Researcher: The target is a DUF4252 domain-containing protein from unclassified Ignavibacteria.

Target sequence: MKYGKFLVIFIILFTFSAFAQNEYSKEPGYFNFGDLSMFEQGDGVTEVFLESNILQLVATVTEDEEPELSAMLNGLQLVKVNVFEVSDKNENGLRNKIDDLDKKLVSQKWDRIVRTKGGEEVVNVYIKTSGKKDIEGLVVTTLDKSGEAVFVNIVGIIDLKKIGKLGAKFDIPTLDKIDKQ

Starting binder sequence: QRLRFGGGRRGRRFRLYRRVFYPFLKNNPDLLPLLALLFFTTDLADNPDQSIRETIEEAREFRDAFREWRDSQ

This is the structural model for those sequences.
Amino acid sequence: MKYGKFLVIFIILFTFSAFAQNEYSKEPGYFNFGDLSMFEQGDGVTEVFLESNILQLVATVTEDEEPELSAMLNGLQLVKVNVFEVSDKNENGLRNKIDDLDKKLVSQKWDRIVRTKGGEEVVNVYIKTSGKKDIEGLVVTTLDKSGEAVFVNIVGIIDLKKIGKLGAKFDIPTLDKIDKQ
Amino acid sequence: QRLRFGGGRRGRRFRLYRRVFYPFLKNNPDLLPLLALLFFTTDLADNPDQSIRETIEEAREFRDAFREWRDSQ
């Protein structure tokens, strides 16, 4: 009966996450990837859906050793990740989806800050900003022909000046001494 | 202190992220925390049985590998 209790907990968590996704549709940093179910037939399909409660828990655990990451996690509302194994069966569909998402992201005024062209590997990065470089959202789409396709949406306020300032503080000699060992 | 990500999915992802993002981060260093977060979340998604603390250590190694690369340029 050990797995029955874990299964029930797992089902409840998925159900709650579906309701939470509907609540995020008004957030400027949220992006709906649309239907991804046609890509789920491969092995290694993974979906991660982390809400603020879980993100804050991770932030608490990381506070002493990684205060930069902890501070960033505390500013987030949602992290959504979908991972698909790439095969000859789904590669063209995944490439077409990435291209379609690029058009939609650009049309919705996301700023494309990374784009690769052609070849076996694709990486695109988009940020949603408000005014003077506050980041409200991140989207990443990637495809490695011999590996995986990854779709990421991170929702929340990412204040790079605040994070960078904390990061510079941790680039002080203590971290450099650790890195040299 | 060496790249410790191996040849599996994590190693392939690290090499892809390094190839694409290290030159970009050289010109945009304020984005380093964002890329560390990206690595953390994708590593967690790809290794669901890995503890949160282990995932954080791998994200730290990604950040440190970038700093080492940057300093060698």

Modeller: Every structure and binding effect here, however plausible, is computed rather than measured.

Researcher: Does mutating the binder's Arg13 to Val weaken or strengthen binding to the target?

Modeller: It weakens predicted binding. Arg13, in the first helix, forms a salt bridge with the target's Glu148. Valine is short and uncharged, so it cannot replace that pairing, and the design has no reliable docked position. The starting design remains the incumbent.

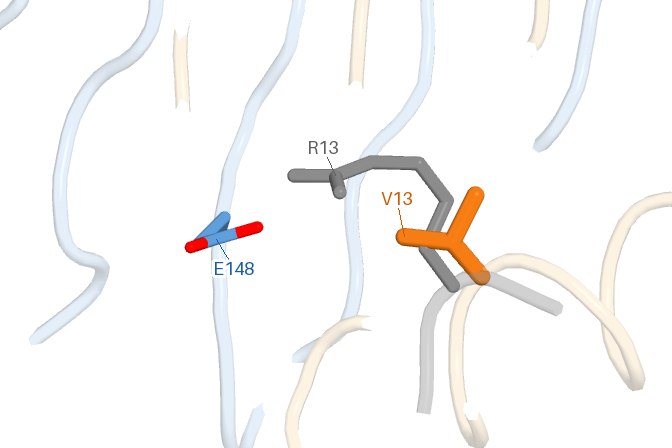
Arg13 to Val near Glu148, overlaid on the earlier pose, with the old side chain gray, the new one orange and target residues blue. The close-ups each come from a single predicted structure, whose polar contacts are dashed; the text goes by what most predictions agree on, which may be fewer bonds.

Researcher: Assess whether Phe21 to Ser with Pro33 to Met damages binding.

Modeller: It does; predicted binding suffers, and the placement becomes uncertain. Phe21 in the first helix covers the target's strand residues Val114, Val123 and Val125, while Pro33 in the second rests on its Ile163. Small, polar serine seems a poor cover for valines, but either mutation could be responsible. Neither is kept.

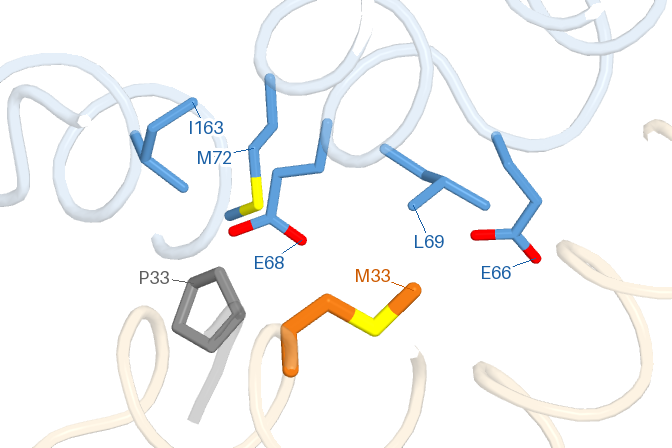
Pro33 to Met, overlaid on the earlier pose, near the target's Met72 and Ile163.

Researcher: What is your verdict on Ala45 to Ser: a help, a hindrance, or neither?

Modeller: A predicted hindrance, so alanine stays. Ala45, in the second helix, sits against the target's Val48 and Val81. With serine, no dependable pose emerges, perhaps because its hydroxyl would shed water without finding a partner among those valines.

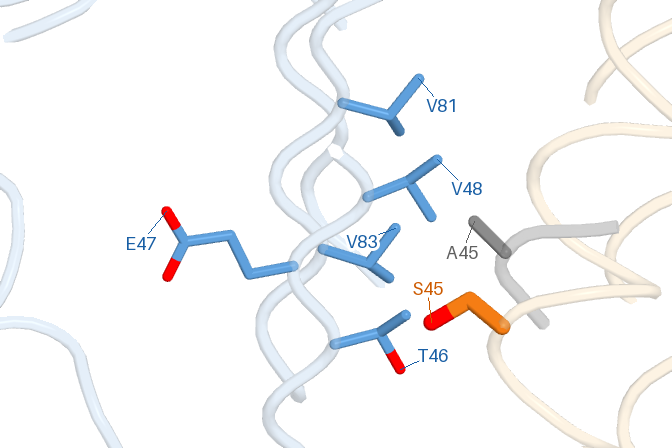
Ala45 to Ser near the target's Val48, Val81 and Val83.

Researcher: Is it correct that the Pro33 to Trp design outperforms the incumbent?

Modeller: Incorrect; it is predicted to underperform and is dropped. Proline's contact with the target's Ile163 gives way to an unsettled pose. Its compact ring may fit or shape this part of the helix better than a long side chain, which would also agree with the methionine design.

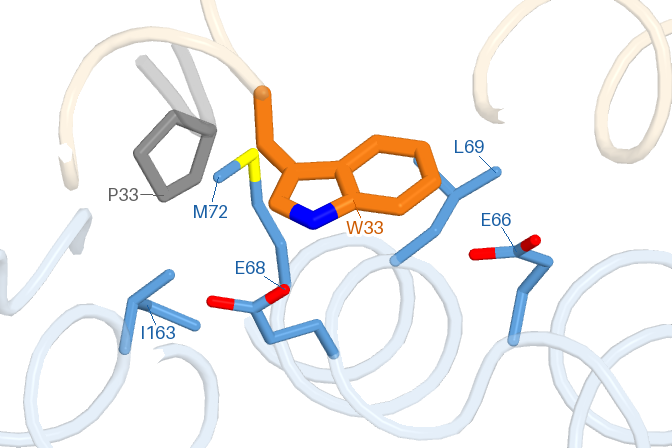
Pro33 to Trp, overlaid on the earlier pose, near the target's Met72 and Ile163.

Researcher: Do Gln1 to Met, Arg13 to Met, Thr42 to Phe and Arg63 to Lys together weaken or strengthen binding?

Modeller: They weaken it in the prediction, and all are discarded. Gln1 has no lasting contact, Thr42 grazes the target's Val150 and Val152, and Arg13 and Arg63 pair with its Glu148 and Glu66. Lysine keeps the charge, but methionine removes one and phenylalanine adds bulk. With the new docking uncertain, I cannot single out a cause.

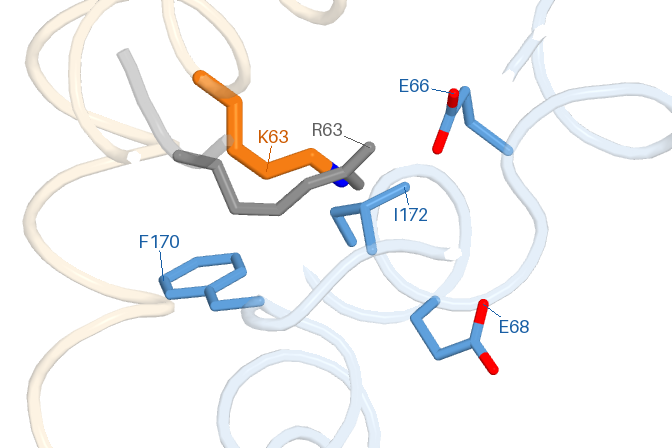
Arg63 to Lys near the target's Glu66 and Glu68.

Researcher: Assess whether Ile52 to Met with Arg53 to Gln damages binding.

Modeller: It does; modelled binding suffers, so the incumbent stands. In the third helix, Ile52 leans on the target's Val58 and Arg53 bridges to its Glu65. The design lacks a trustworthy pose, possibly through the lost charge, the more flexible methionine, or both.

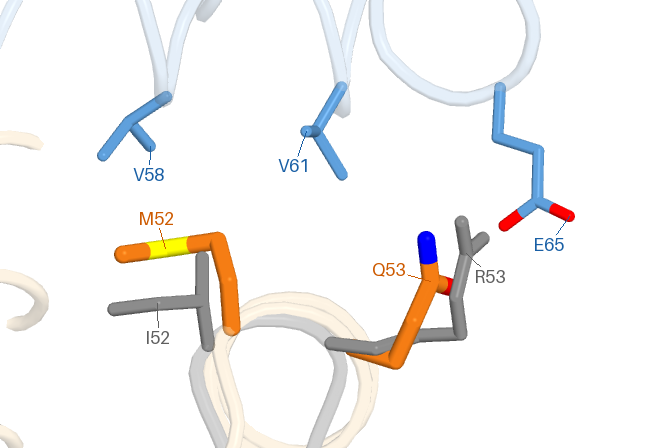
Ile52 to Met and Arg53 to Gln, overlaid on the earlier pose, near the target's Val58, Val61 and Glu65.

Researcher: Is Leu37 to Tyr with Leu38 to Pro a help, a hindrance, or neither?

Modeller: A hindrance, by prediction, and neither is kept. These second-helix leucines meet greasy target surfaces: Leu37 on Met72, Leu76 and Ile154, and Leu38 on Val140 and Val152. Tyrosine adds bulk and a hydroxyl, while proline breaks helical hydrogen bonding. Either could explain why the binder no longer docks convincingly.

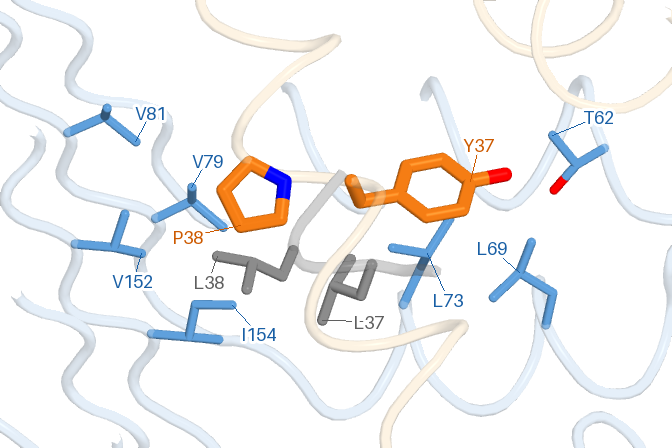
Leu37 to Tyr and Leu38 to Pro near the target's Leu69, Leu73, Val152 and Ile154.

Researcher: Would the design with Asn27 to Asp and Leu38 to Ala outperform the incumbent?

Modeller: No; it is expected to underperform and is set aside, its pose unresolved. Asn27 has no regular target contact, whereas alanine probably falls short of the target's Val140 and Val152, which Leu38 reaches. That makes the truncation my suspect, though the added charge could matter too.

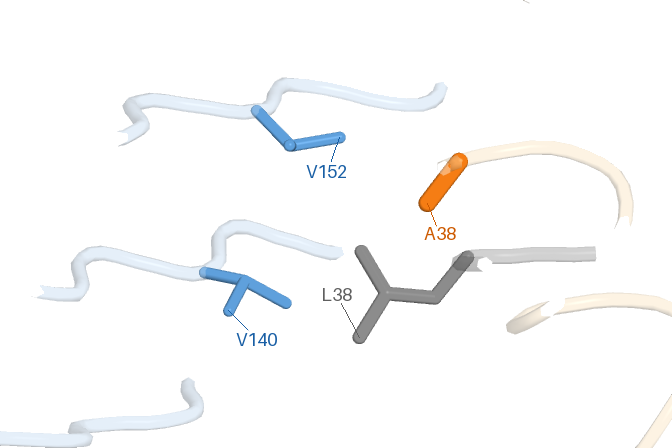
Leu38 to Ala near the target's Val140 and Val152.

Researcher: Does Leu31 to Phe weaken or strengthen binding?

Modeller: It strengthens predicted binding, and this design becomes the incumbent. Leu31, in the second helix, only brushes the target's Ile113 and Leu160. Phenylalanine settles against Ile113, suggesting the larger ring fills spare hydrophobic space. The binder's Leu38 and Leu44 also gain contact with the target's Leu138 and Leu50, respectively.

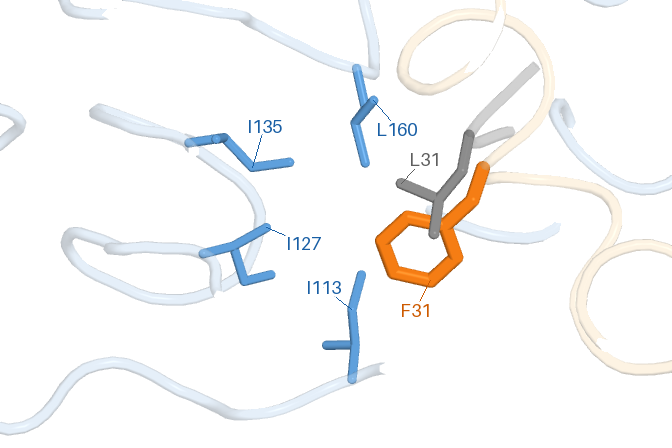
Leu31 to Phe near the target's Ile113, Ile127, Ile135 and Leu160.

Researcher: Assess whether Leu37 to His damages binding.

Modeller: It does; predicted binding suffers badly, so leucine stays. In the incumbent, Leu37 nestles against the target's Met72 and Leu76, but the histidine design has no credible placement. Together with the tyrosine design, this suggests the site dislikes rings bearing polar groups.

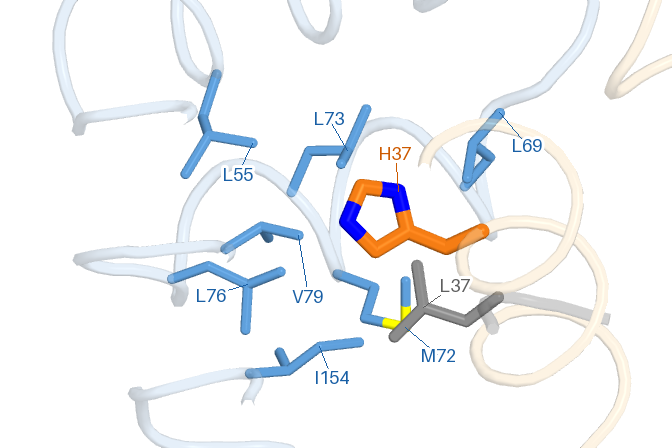
Leu37 to His near the target's Met72, Leu73, Leu76 and Ile154.

Researcher: Your verdict on Val20 to Ala with Asp30 to Glu: help, hindrance, or neither?

Modeller: A predicted help, and both enter the incumbent. Val20, in the first helix, touches the target's Thr116 and Val123; alanine keeps only Val123. Position 30 skims the target's Leu160 before and after. Elsewhere, the binder's Tyr17 gains packing and a hydrogen bond with the target's Thr142. A smaller residue may let the helix settle differently, but neither mutation is tested alone.

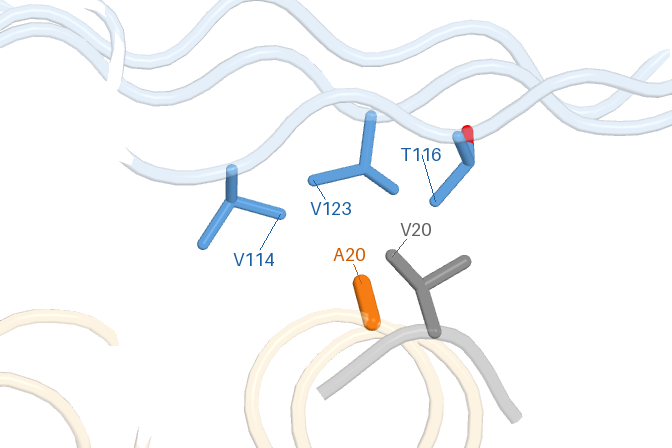
Val20 to Ala near the target's Val114, Thr116 and Val123.

Researcher: Is it correct that the Arg13 to Phe design outperforms the incumbent?

Modeller: Incorrect; it underperforms in the prediction and is dropped. Phenylalanine trades the salt bridge to the target's Glu148 for packing on its Val150. The binder shifts, its Arg12 takes up Glu148, and its Tyr17 loses the target's Thr142. The new contacts apparently do not repay the losses.

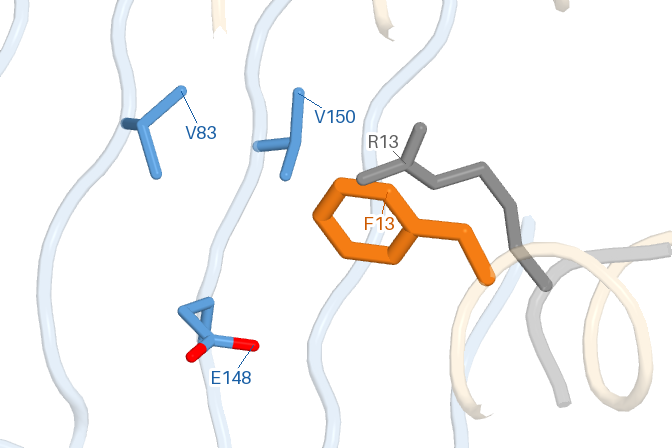
Arg13 to Phe near the target's Val83, Glu148 and Val150.

Researcher: Does Arg13 to Asn weaken or strengthen binding?

Modeller: It greatly weakens predicted binding, leaving the pose in doubt, so arginine stays. Asparagine is polar but lacks the reach and charge that Arg13 offers the target's Glu148. Since valine and phenylalanine also lose ground, a long, positive side chain seems to matter here.

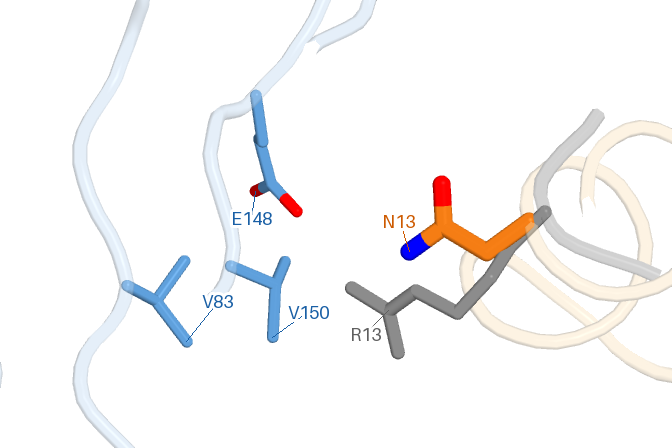
Arg13 to Asn near the target's Val83, Glu148 and Val150.

Researcher: Assess whether Ala36 to Gln damages binding.

Modeller: It doesn't; predicted binding improves greatly, giving a new incumbent. Ala36, in the second helix, makes no consistent contact. Glutamine hydrogen-bonds to the target's Glu66 and lies against its Leu69, so a carbon stem with an amide tip seems to suit this mixed surface. The pose also shifts: the binder's Arg12 pairs with the target's Glu148, while Tyr17 lets go of Thr142.

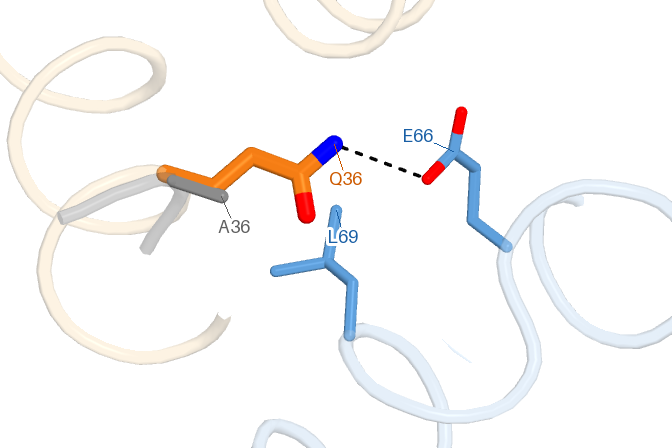
Ala36 to Gln near the target's Glu66 and Leu69.

Researcher: Are Leu35 to Met, Leu38 to Ile, Glu57 to Arg and Asp71 to Ala together a help, a hindrance, or neither?

Modeller: A help, as modelled, and all are carried forward. Position 38 moves from the target's Val140 and Val152 to its Val125, Leu138 and Val140. Met35 lightly touches the target's Ile113 and Val114, where leucine had no stable contact. Positions 57 and 71 stay clear of the interface, though removing their negative charges may suit the target's acidic patches. The binder's Phe40 also gains the target's Leu69 and Leu73. No one mutation can take the credit.

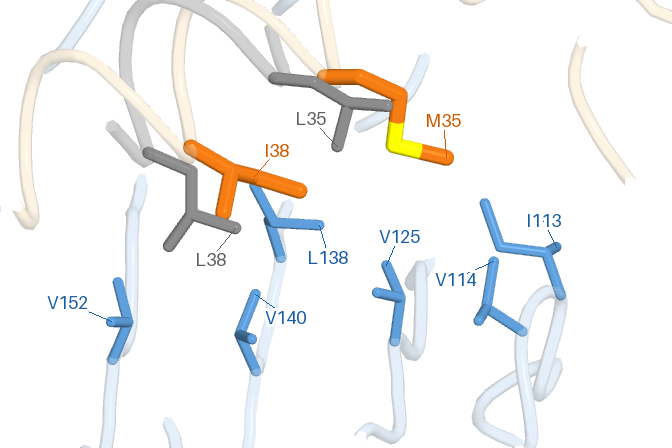
Leu38 to Ile and Leu35 to Met near the target's Ile113, Val114, Val125, Leu138 and Val140.

Researcher: Would the Gln36 to Phe design outperform the incumbent?

Modeller: No; it is predicted to underperform, so glutamine stays. The ring lies against the target's Glu66 and Leu69 but cannot make glutamine's hydrogen bond to Glu66. The binder's Leu37, Ile38 and Phe40 each lose some packing too. As with alanine, the missing polar tip probably matters.

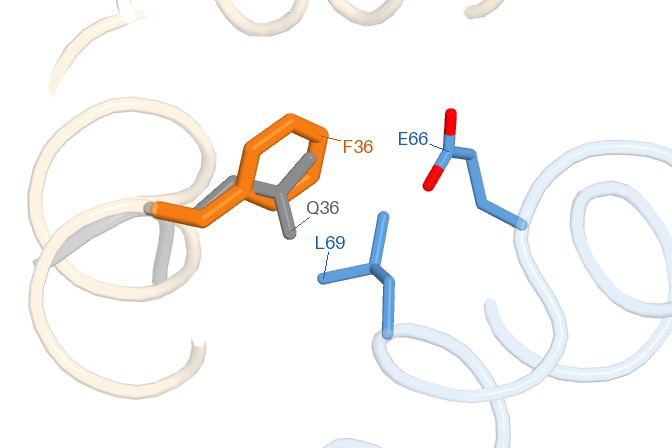
Gln36 to Phe near the target's Glu66 and Leu69.

Researcher: Do Glu30 to Gly, Leu34 to Ile, Ile38 to Met and Gln73 to Asp together weaken or strengthen binding?

Modeller: They weaken it sharply in the prediction, and none is kept. The binder shifts. Position 34 leaves the target's Ile135 and Leu138 for its Met72 and Ile158, and Met38 retains only its Val140. Position 30 swaps a glancing contact with the target's Leu160 for a backbone hydrogen bond with its Ile163, while position 73 still has no partner. Disrupted second-helix packing is a plausible cause, but I cannot separate the mutations.

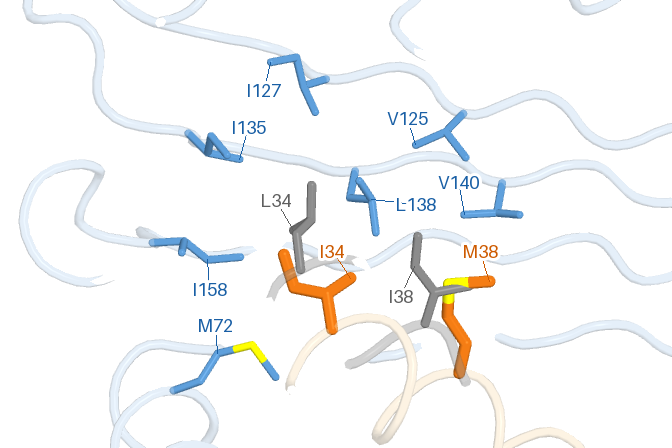
Leu34 to Ile and Ile38 to Met near the target's Met72, Ile135, Leu138, Val140 and Ile158.

Researcher: Assess whether Asp46 to Ile damages binding.

Modeller: It doesn't; predicted binding is about level, and the incumbent stays. Asp46, in the second helix, sits near the like-charged Glu148 of the target. Isoleucine removes that pairing and meets the target's Val83, although the binder's Ile38 loses Leu138. The contacts don't clearly explain the lack of gain.

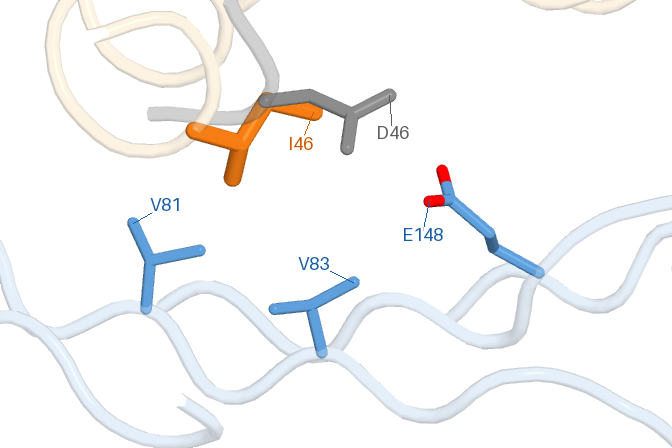
Asp46 to Ile near the target's Val81, Val83 and Glu148.

Researcher: Which design is best overall?

Modeller: The incumbent, predicted to bind far better than the start, with a confidently modelled interface. It carries Val20 to Ala, Asp30 to Glu, Leu31 to Phe, Leu35 to Met, Ala36 to Gln, Leu38 to Ile, Glu57 to Arg and Asp71 to Ala.

Final sequence: QRLRFGGGRRGRRFRLYRRAFYPFLKNNPEFLPLMQLIFFTTDLADNPDQSIRETIREAREFRDAFREWRASQ

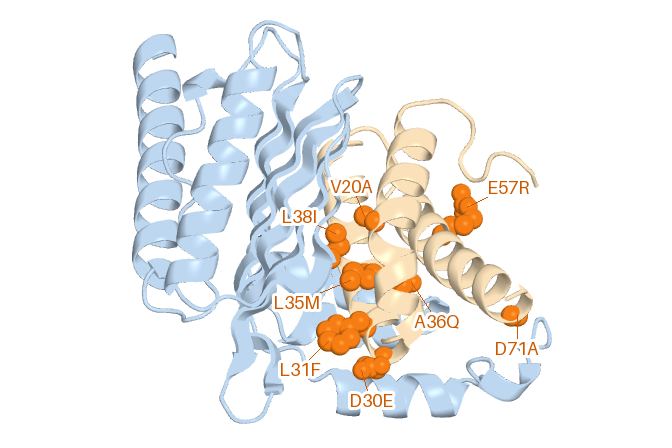
The final complex, target pale blue and binder pale orange, with side chains that differ from the start as orange spheres.

Researcher: What does this target want from a binder?

Modeller: The predictions favor a hydrophobic second helix laid across the target's nonpolar strands and helices. That means phenylalanine at binder position 31, branched aliphatic residues at 34, 37 and 38, Phe40, and compact residues at 33 and 45. Phe21 and Phe24 add cover from the first helix, and Ile52 and Ile56 from the third.

For the target's glutamates, they favor polar partners: Gln36 and Arg63 for Glu66, Arg9 for Glu148, and Arg19 for Glu121. Arg13 is worth keeping because every design replacing it fares worse, although its salt bridge is absent from the final model.

They disfavor polar groups at 37 and 45, tryptophan at 33, and phenylalanine at 36. Proline, alanine and methionine at 38 are also suspect, though each appears only alongside other mutations.